Engineer: The binder covers a largely hydrophobic surface of strands and flanking helices on 50S ribosomal protein L19 from Prevotella.
The target is: MREKLLLVIALAFVQLNMLAQTQEHSDNPLVVIDGMAVNDSILQVSQTEMLSDSAKQIVARRLDCLNSYAIDTIIVVDKAAAEKVILCKPNTSGIILITTNSLAELELMIDGKRRKPRKRITIIDALYFPEYFATALSKSLHRKKIKKMELLIHKGTVSPERKSMVVITTK
The starting 71-residue minibinder is: MPLRVRRRDRYFIELVIDDELIELYLIVNELEDGTLRIDAERYRYDPDRGSFRLVGRTTVPLPPSADVYRR

Co-folded model of the target and the binder:
């Protein structure tokens, strides 16, 4: 259950130690998407915004890499609750927990043919977790080398059921 | 009158706080009335043992403003 996530996080942690951010500013929330922490200034939400009725809508709008229909849940954990969860006083204004549904998943096209990815890969993985993305994608490449890769992001509100796509050329 | 859990979502979060690696295992419980309760387990990496050790458990009720945004 945790093995794949532990492996990805452990590898990312080792690699990030060379570029480590050892402490966050106290006014920035910890944003977690599908179980992985995301560090992006566009997702900064003030403590006042975290406590408002509109906090969820604010977060949804700032996740502009996703069609809003790809967001399953947003849960806002205020600073007081987050301090109890994280153990000591964290350098954070709270926690924002986000899950995505299948619409966040990427369709895969390799050399003009649609393929089913062997591991779940989302637009969030492609944008924020490039080592996990590359590792998961490699399992669908069958040892072929990537010559060209293009990420086609679908942000339209008109066709909410359309997924984003990774287009790969190996020749 | 105990409220039944209508939905459980699980989160696994890894953080570095003050050069310590911490793992949080969270279960977010949505009760029948729509309120949320977080059950949390906290682990800290022990470099001498090469493994994570449980350092705490807590249950945290969330205020009503923590509504779930769903599509």
């Amino acid at each position: 259950m945790r093995e794949k996530l532990l492996l990805v996080i452990a590898l990312a942690f080792v690699q990030l130690n060379m570029l480590a951010q050892t402490q966050e500013h106290s006014d920035n929330p910890l944003v977690v998407i599908d179980g992985m922490a995301v560090n992006d200034s566009i997702l900064q939400v003030s403590q006042t915004e975290m406590l408002s009725d509109s906090a969820k809508q604010i977060v949804a709008r700032r996740l502009d890499c996703l069609n809003s229909y790809a967001i399953d849940t947003i849960i806002v954990v205020d600073k007081a609750a987050a301090e109890k969860v994280i153990l000591c006083k964290p350098n954070t204004s709270g926690i924002i927990l986000i899950t995505t549904n299948s619409l966040a998943e990427l369709e895969l096209m390799i050399d003009g043919k649609r393929r089913k990815p062997r591991k779940r890969i989302t637009i969030i993985d492609a944008l924020y977790f490039p080592e996990y993305f590359a590792t998961a994608l490699s399992k669908s490449l069958h040892r072929k080398k990537i010559k060209k890769m293009e990420l086609l992001i679908h942000k339209g509100t008109v066709s909410p059921e359309r997924k984003s796509m990774v287009v790969i050329t190996t020749k | 009158m105990p409220l039944r859990v209508r939905r459980r979502d699980r989160y696994f979060i890894e953080l570095v706080i003050d050069d310590e690696l911490i793992e949080l295992y969270l279960i977010v419980n949505e009760l029948e009335d729509g309120t949320l309760r977080i059950d949390a387990e906290r682990y800290r990496y022990d470099p001498d043992r090469g493994s994570f050790r449980l350092v705490g458990r807590t249950t945290v009720p969330l205020p009503p403003s923590a509504d779930v945004y769903r599509r």

Analyst: Every structure and binding effect here comes from computation, not experiment. Initially, the binder's strands cover target L30, V32, V85 and L97, while its tail follows the target strand around I74.

Engineer: Does D18→Y make it a weaker binder?

Analyst: No, predicted binding is about unchanged. This loop position gains a hydrogen bond to the target's K89 backbone, but two tail contacts disappear. The starting design remains the current lead.

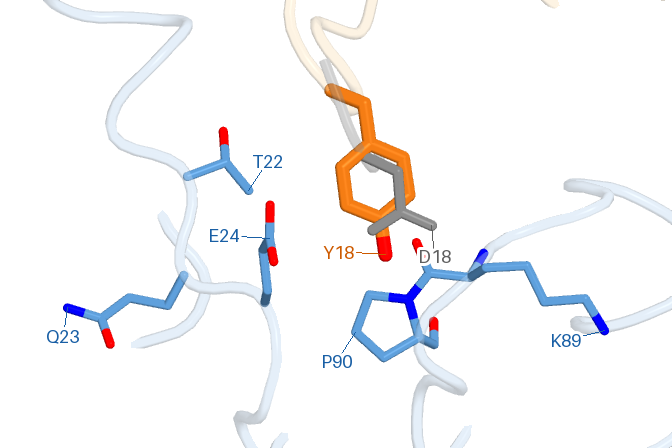
D18→Y near target K89, with the old side chain gray, the new orange and target residues blue. Here and below, any dashes link polar atoms that lie close in one sampled model; some don't hold up in repeat predictions, and the text doesn't count them.

Engineer: What does E14→P do to binding?

Analyst: It enhances predicted binding and is kept. In strand 1, glutamate only grazes target I9, whereas proline rests against target L16. A nonpolar ring probably suits that leucine better than a charge.

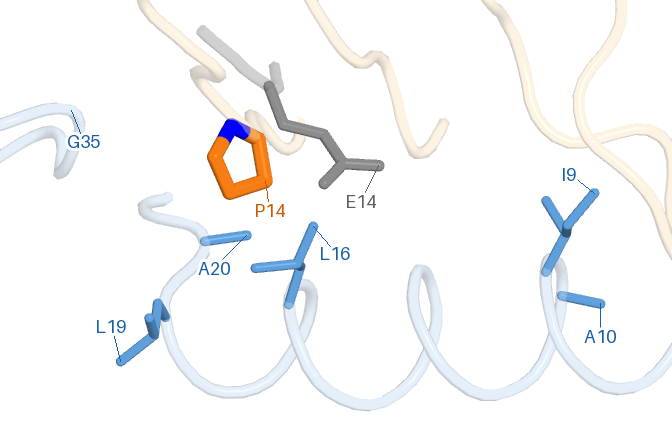
E14→P near target I9 and L16.

Engineer: With A40→R, S65→A and R71→Q, does it bind less well?

Analyst: Yes, less well in the prediction, so we discard them. No reliable placement emerges. The original tail residues only brush the target, but A40 in strand 3 sits against target V85, where arginine may be too bulky.

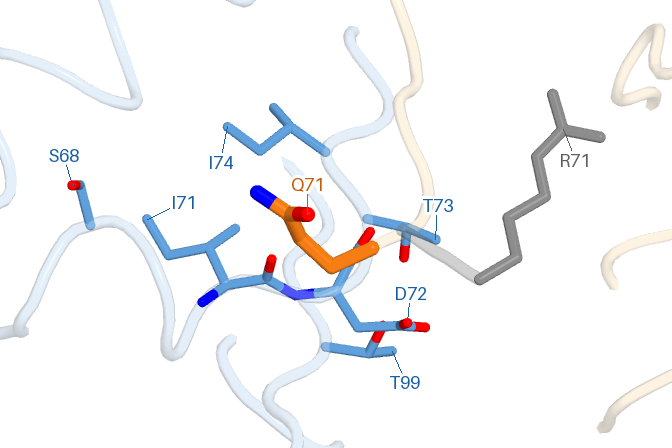
R71→Q overlaid on the earlier pose, near target D72.

Engineer: Do V16→I, A40→S and R42→K make it bind more tightly?

Analyst: Yes, tighter binding is predicted, and all three stay. The binder shifts. In strand 3, S40 and K42 retain packing and add hydrogen bonds to the target backbone, at V85 and at I86 and L87 respectively. These plausibly help, since I16 makes no steady contact, but no edit is isolated.

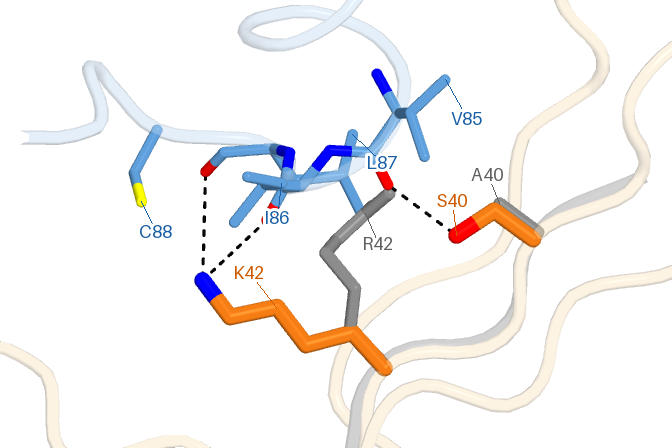
R42→K and A40→S near target V85 to C88, with the old binder superimposed.

Engineer: Are F12→D, D18→Y and E20→S likely to gain or lose affinity?

Analyst: Likely neither; computed affinity holds, as does the current lead. Position 12 loses its backbone hydrogen bond to target G35, Y18 skims target K89, and position 20 stays unengaged. New packing elsewhere in strand 1 may compensate.

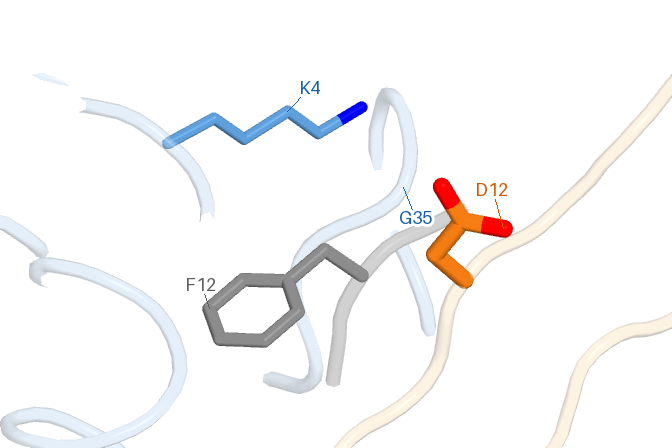
F12→D near target K4 and G35.

Engineer: Does L24→F help or hurt?

Analyst: It hurts predicted binding, so leucine stays. Either residue in strand 2 meets target I86, but binder I17 loses target C88 while other contacts form. The larger ring may fit less comfortably, though the contacts don't settle it.

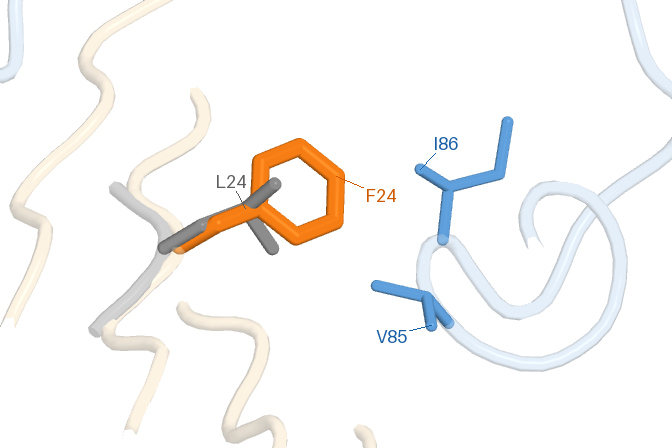
L24→F near target V85 and I86, with the old binder superimposed.

Engineer: Do Y11→F, F12→N, T58→A and Y69→W weaken binding?

Analyst: No, modelled binding strengthens, making this the current lead. F11 keeps target L97 and trades target V32 for T99. In the tail, W69 gains target K56, T73 and a backbone hydrogen bond with target I74. N12 loses the bond to target G35, and A58 still meets target L87. The aromatic edits may be responsible, but all four arrive together.

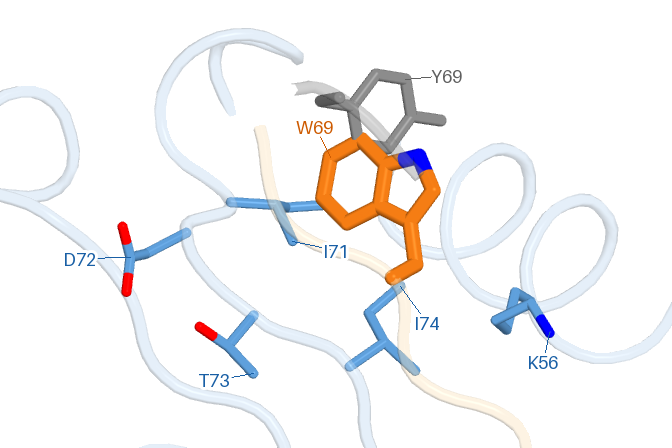
Y69→W near target K56, T73 and I74, with the old binder superimposed.

Engineer: What do F11→Y, L21→M, L26→K and A58→Q do?

Analyst: They severely impair predicted binding and are dropped, with no dependable pose. In the current lead, L21 touches target F13, and L26 lies against target V85 and L97. Burying lysine's charge there is my main suspect.

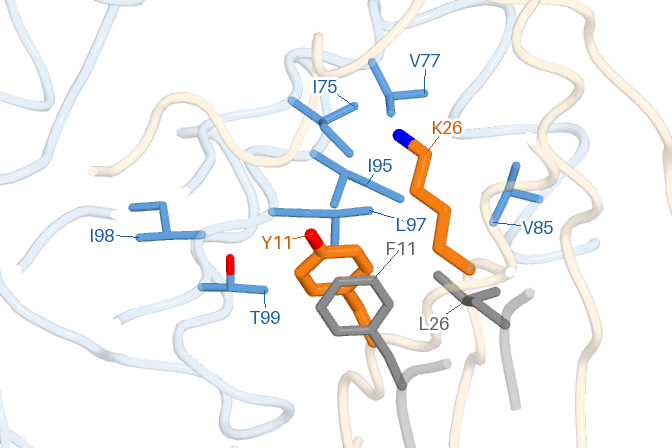
F11→Y and L26→K overlaid on the earlier pose, near target V85 and L97.

Engineer: With P14→N, S40→A, A66→P and D67→N, does it bind less well?

Analyst: Yes, it is predicted to, so none stays. N14 gives up packing on target L16, L19 and A20, A40 loses the hydrogen bond to target V85, and N67 loses the salt bridge to target K56. New tail contacts, including P66 against target L51, apparently cannot compensate.

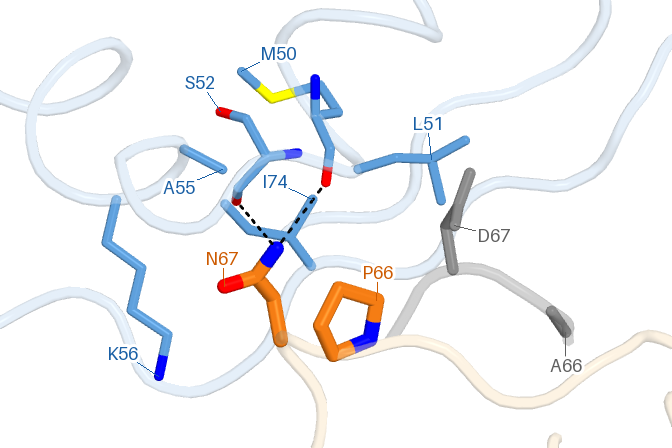
D67→N and A66→P near target L51 and K56, with the old binder superimposed.

Engineer: Do F11→T, I13→Q, L15→Q and L26→T tighten binding?

Analyst: No, expected binding is far weaker, and they are discarded. The pose becomes uncertain. Polar side chains replace hydrophobic ones facing target L30, V32, V85 and L97, probably leaving that greasy patch poorly covered.

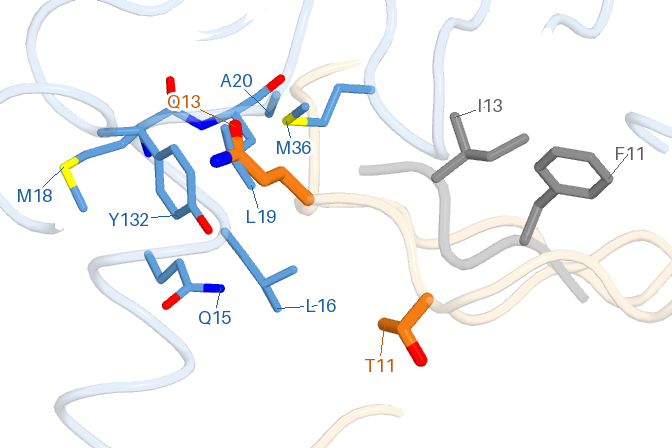
F11→T and I13→Q overlaid on the earlier pose, with target L16, L19 and M36.

Engineer: Would P14→R, L26→I and R57→M gain or lose affinity?

Analyst: They are predicted to lose it, so the current lead stands. R14 barely reaches target L19, I26 keeps target V85 but loses L97, and position 57 remains marginal. Reduced nonpolar packing is the likely cause.

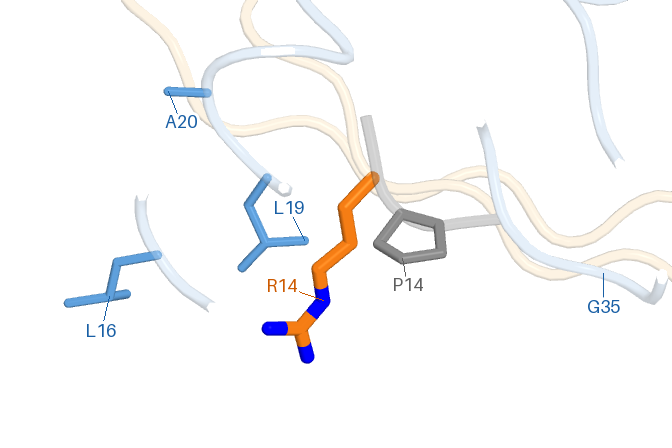
P14→R near target L16, L19 and A20.

Engineer: Do I17→Q, R70→N and R71→V help or hurt?

Analyst: They hurt modelled binding greatly and are dropped. Q17 gains a hydrogen bond to target Q23, but position 70 releases target T73, and position 71 loses its bonds to the target backbone at S68, I71 and D72. The tail's end seems to come unfastened.

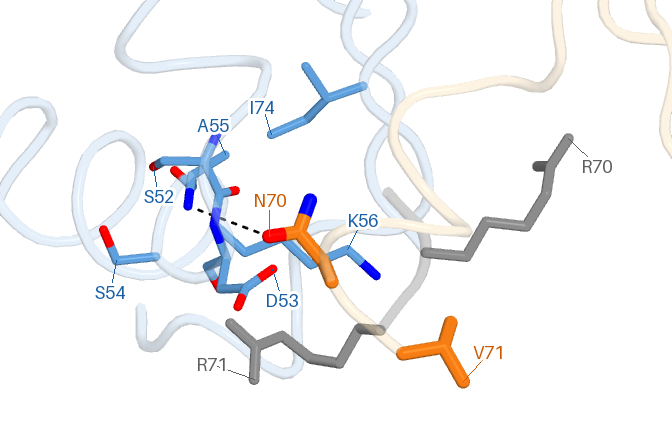
R71→V and R70→N with target K56 and I74, and the old binder superimposed.

Engineer: Do I38→Y, S40→Q and R71→K make a weaker binder?

Analyst: Yes, a far weaker one by prediction, so we leave them out. No trustworthy pose remains. I38 and S40 both adjoin target V85, where larger replacements may collide, and lysine may not reproduce arginine's hydrogen bonds.

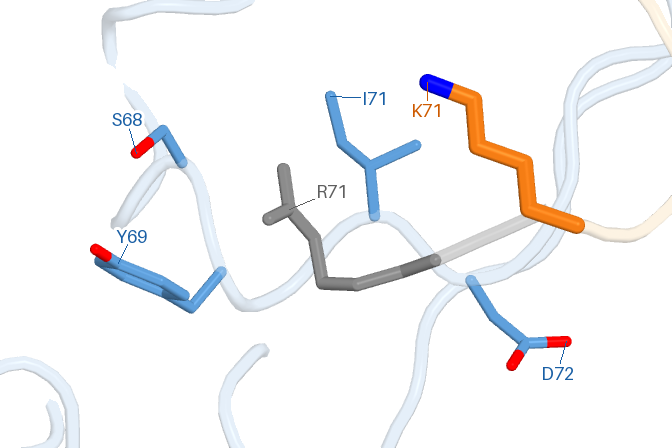
R71→K overlaid on the earlier pose, near target S68 and D72.

Engineer: How do F11→Y, L15→M, K42→I and R70→F affect binding?

Analyst: They sharply impair computed binding and are rejected. Without a credible pose, the cause is uncertain. I42 and F70 lack polar side chains where their predecessors hydrogen-bond to target I86, L87 and T73.

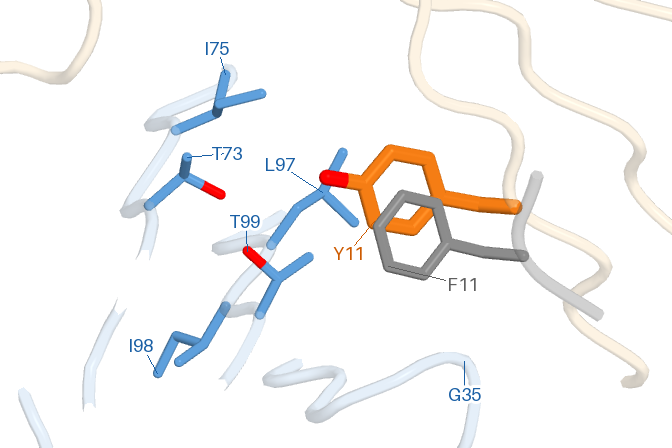
F11→Y near target L97 and T99.

Engineer: With E23→D, R57→L and V60→P, does it bind less well?

Analyst: Yes, far less well in the prediction, and none is kept. The binder cannot be placed reliably. V60 normally nestles against target A81, K84 and V85; proline, lacking a backbone amide hydrogen, could distort strand 4 there. Shortening E23 might also cost contact with target L16.

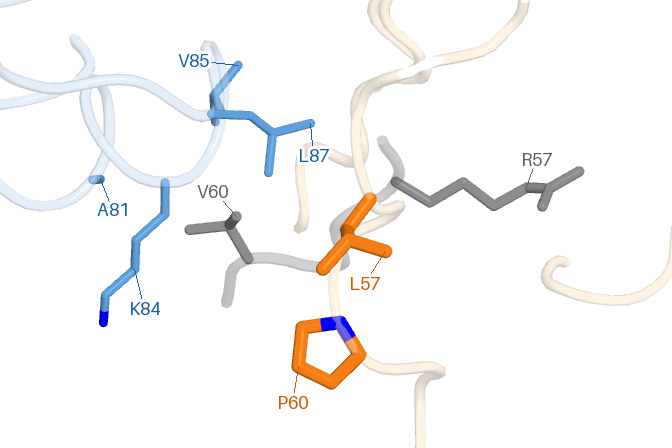
V60→P and R57→L overlaid on the earlier pose, near target V85 and L87.

Engineer: Does the S65→G variant bind more tightly?

Analyst: No, about as tightly by prediction, so serine stays. Neither loop residue steadily touches the target, although binder D67 loses packing against target K56.

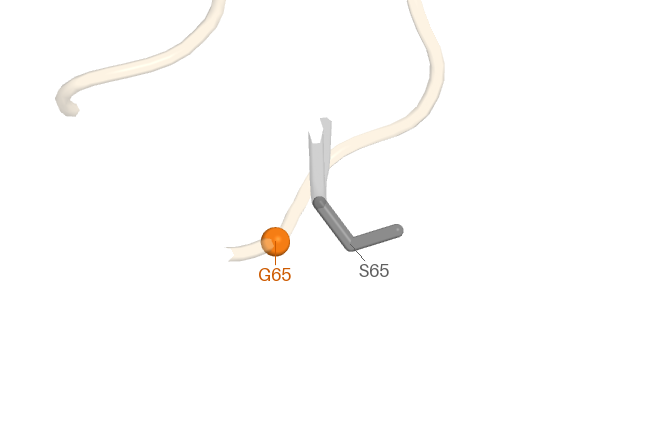
S65→G, with no target residue close enough to draw.

Engineer: Are I13→Q, V60→E, W69→Y and R71→W likely to gain or lose affinity?

Analyst: A large loss is predicted, so they are dropped. E60 forms a salt bridge with target K84, but the binder shifts. Q13 leaves target V32, P14 loses its packing, and positions 69 and 71 disengage. Tyrosine does make contact at 69 in earlier designs, so the combination probably matters.

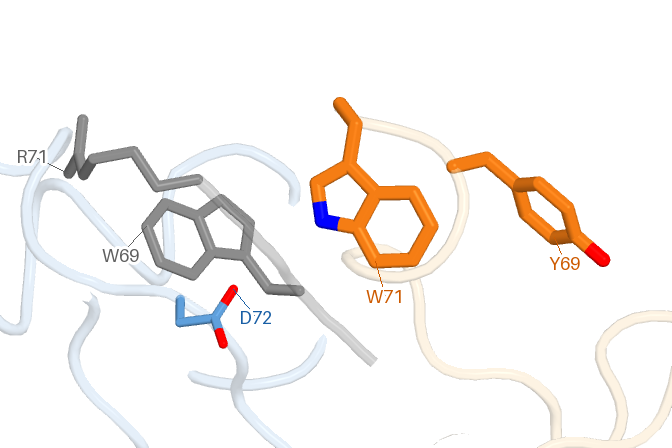
W69→Y and R71→W near target D72, with the old binder superimposed.

Engineer: Do R7→W, D9→Q and I16→V help or hurt?

Analyst: They help predicted binding and are kept. In strand 1, W7 trades a salt bridge with target D72 for packing on target I75, and previously unengaged position 9 reaches target T99. V16 retains backbone bonds with target Q21 and Q23. The added packing may explain the shared gain.

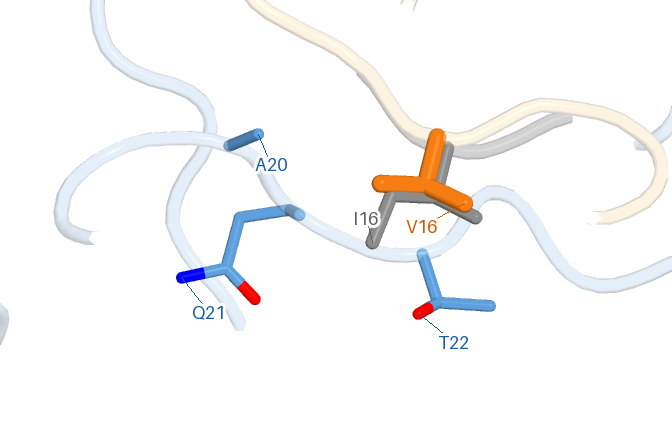
I16→V near target A20, Q21 and T22.

Engineer: Which design is best overall?

Analyst: That one, with a confidently modelled interface and far better predicted binding than the start. It carries R7→W, D9→Q, Y11→F, F12→N, E14→P, A40→S, R42→K, T58→A and Y69→W.
Its sequence is: MPLRVRWRQRFNIPLVIDDELIELYLIVNELEDGTLRIDSEKYRYDPDRGSFRLVGRATVPLPPSADVWRR

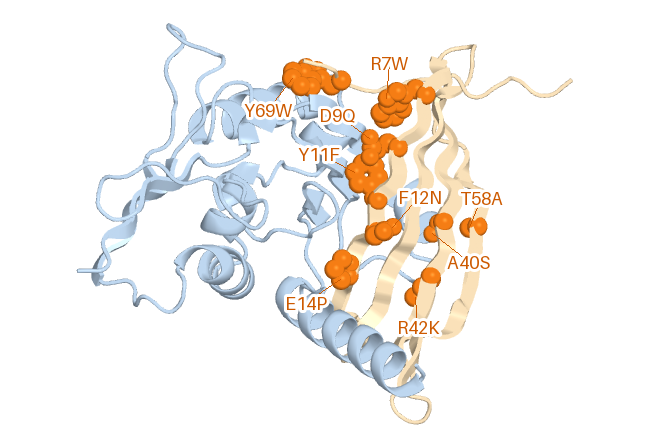
The final complex, target pale blue and binder pale orange, with side chains changed from the start as orange spheres.

Engineer: What does this target want from a binder?

Analyst: The predictions favor a hydrophobic sheet face, with binder F11, I13, L15, L24, L26, I38 and V60 covering target L30, V32, V85, I86 and L97. Single edits support proline over glutamate at 14 and leucine over phenylalanine at 24.

Grouped edits, less conclusively, favor tryptophan at 7 and 69, a small hydrogen-bonding serine at 40, lysine at 42, and a tail retaining D67, R70 and R71. They argue against polar or charged replacements on the hydrophobic face, bulk at 38 and 40, proline at 60, and stripping the tail of its hydrogen bonds.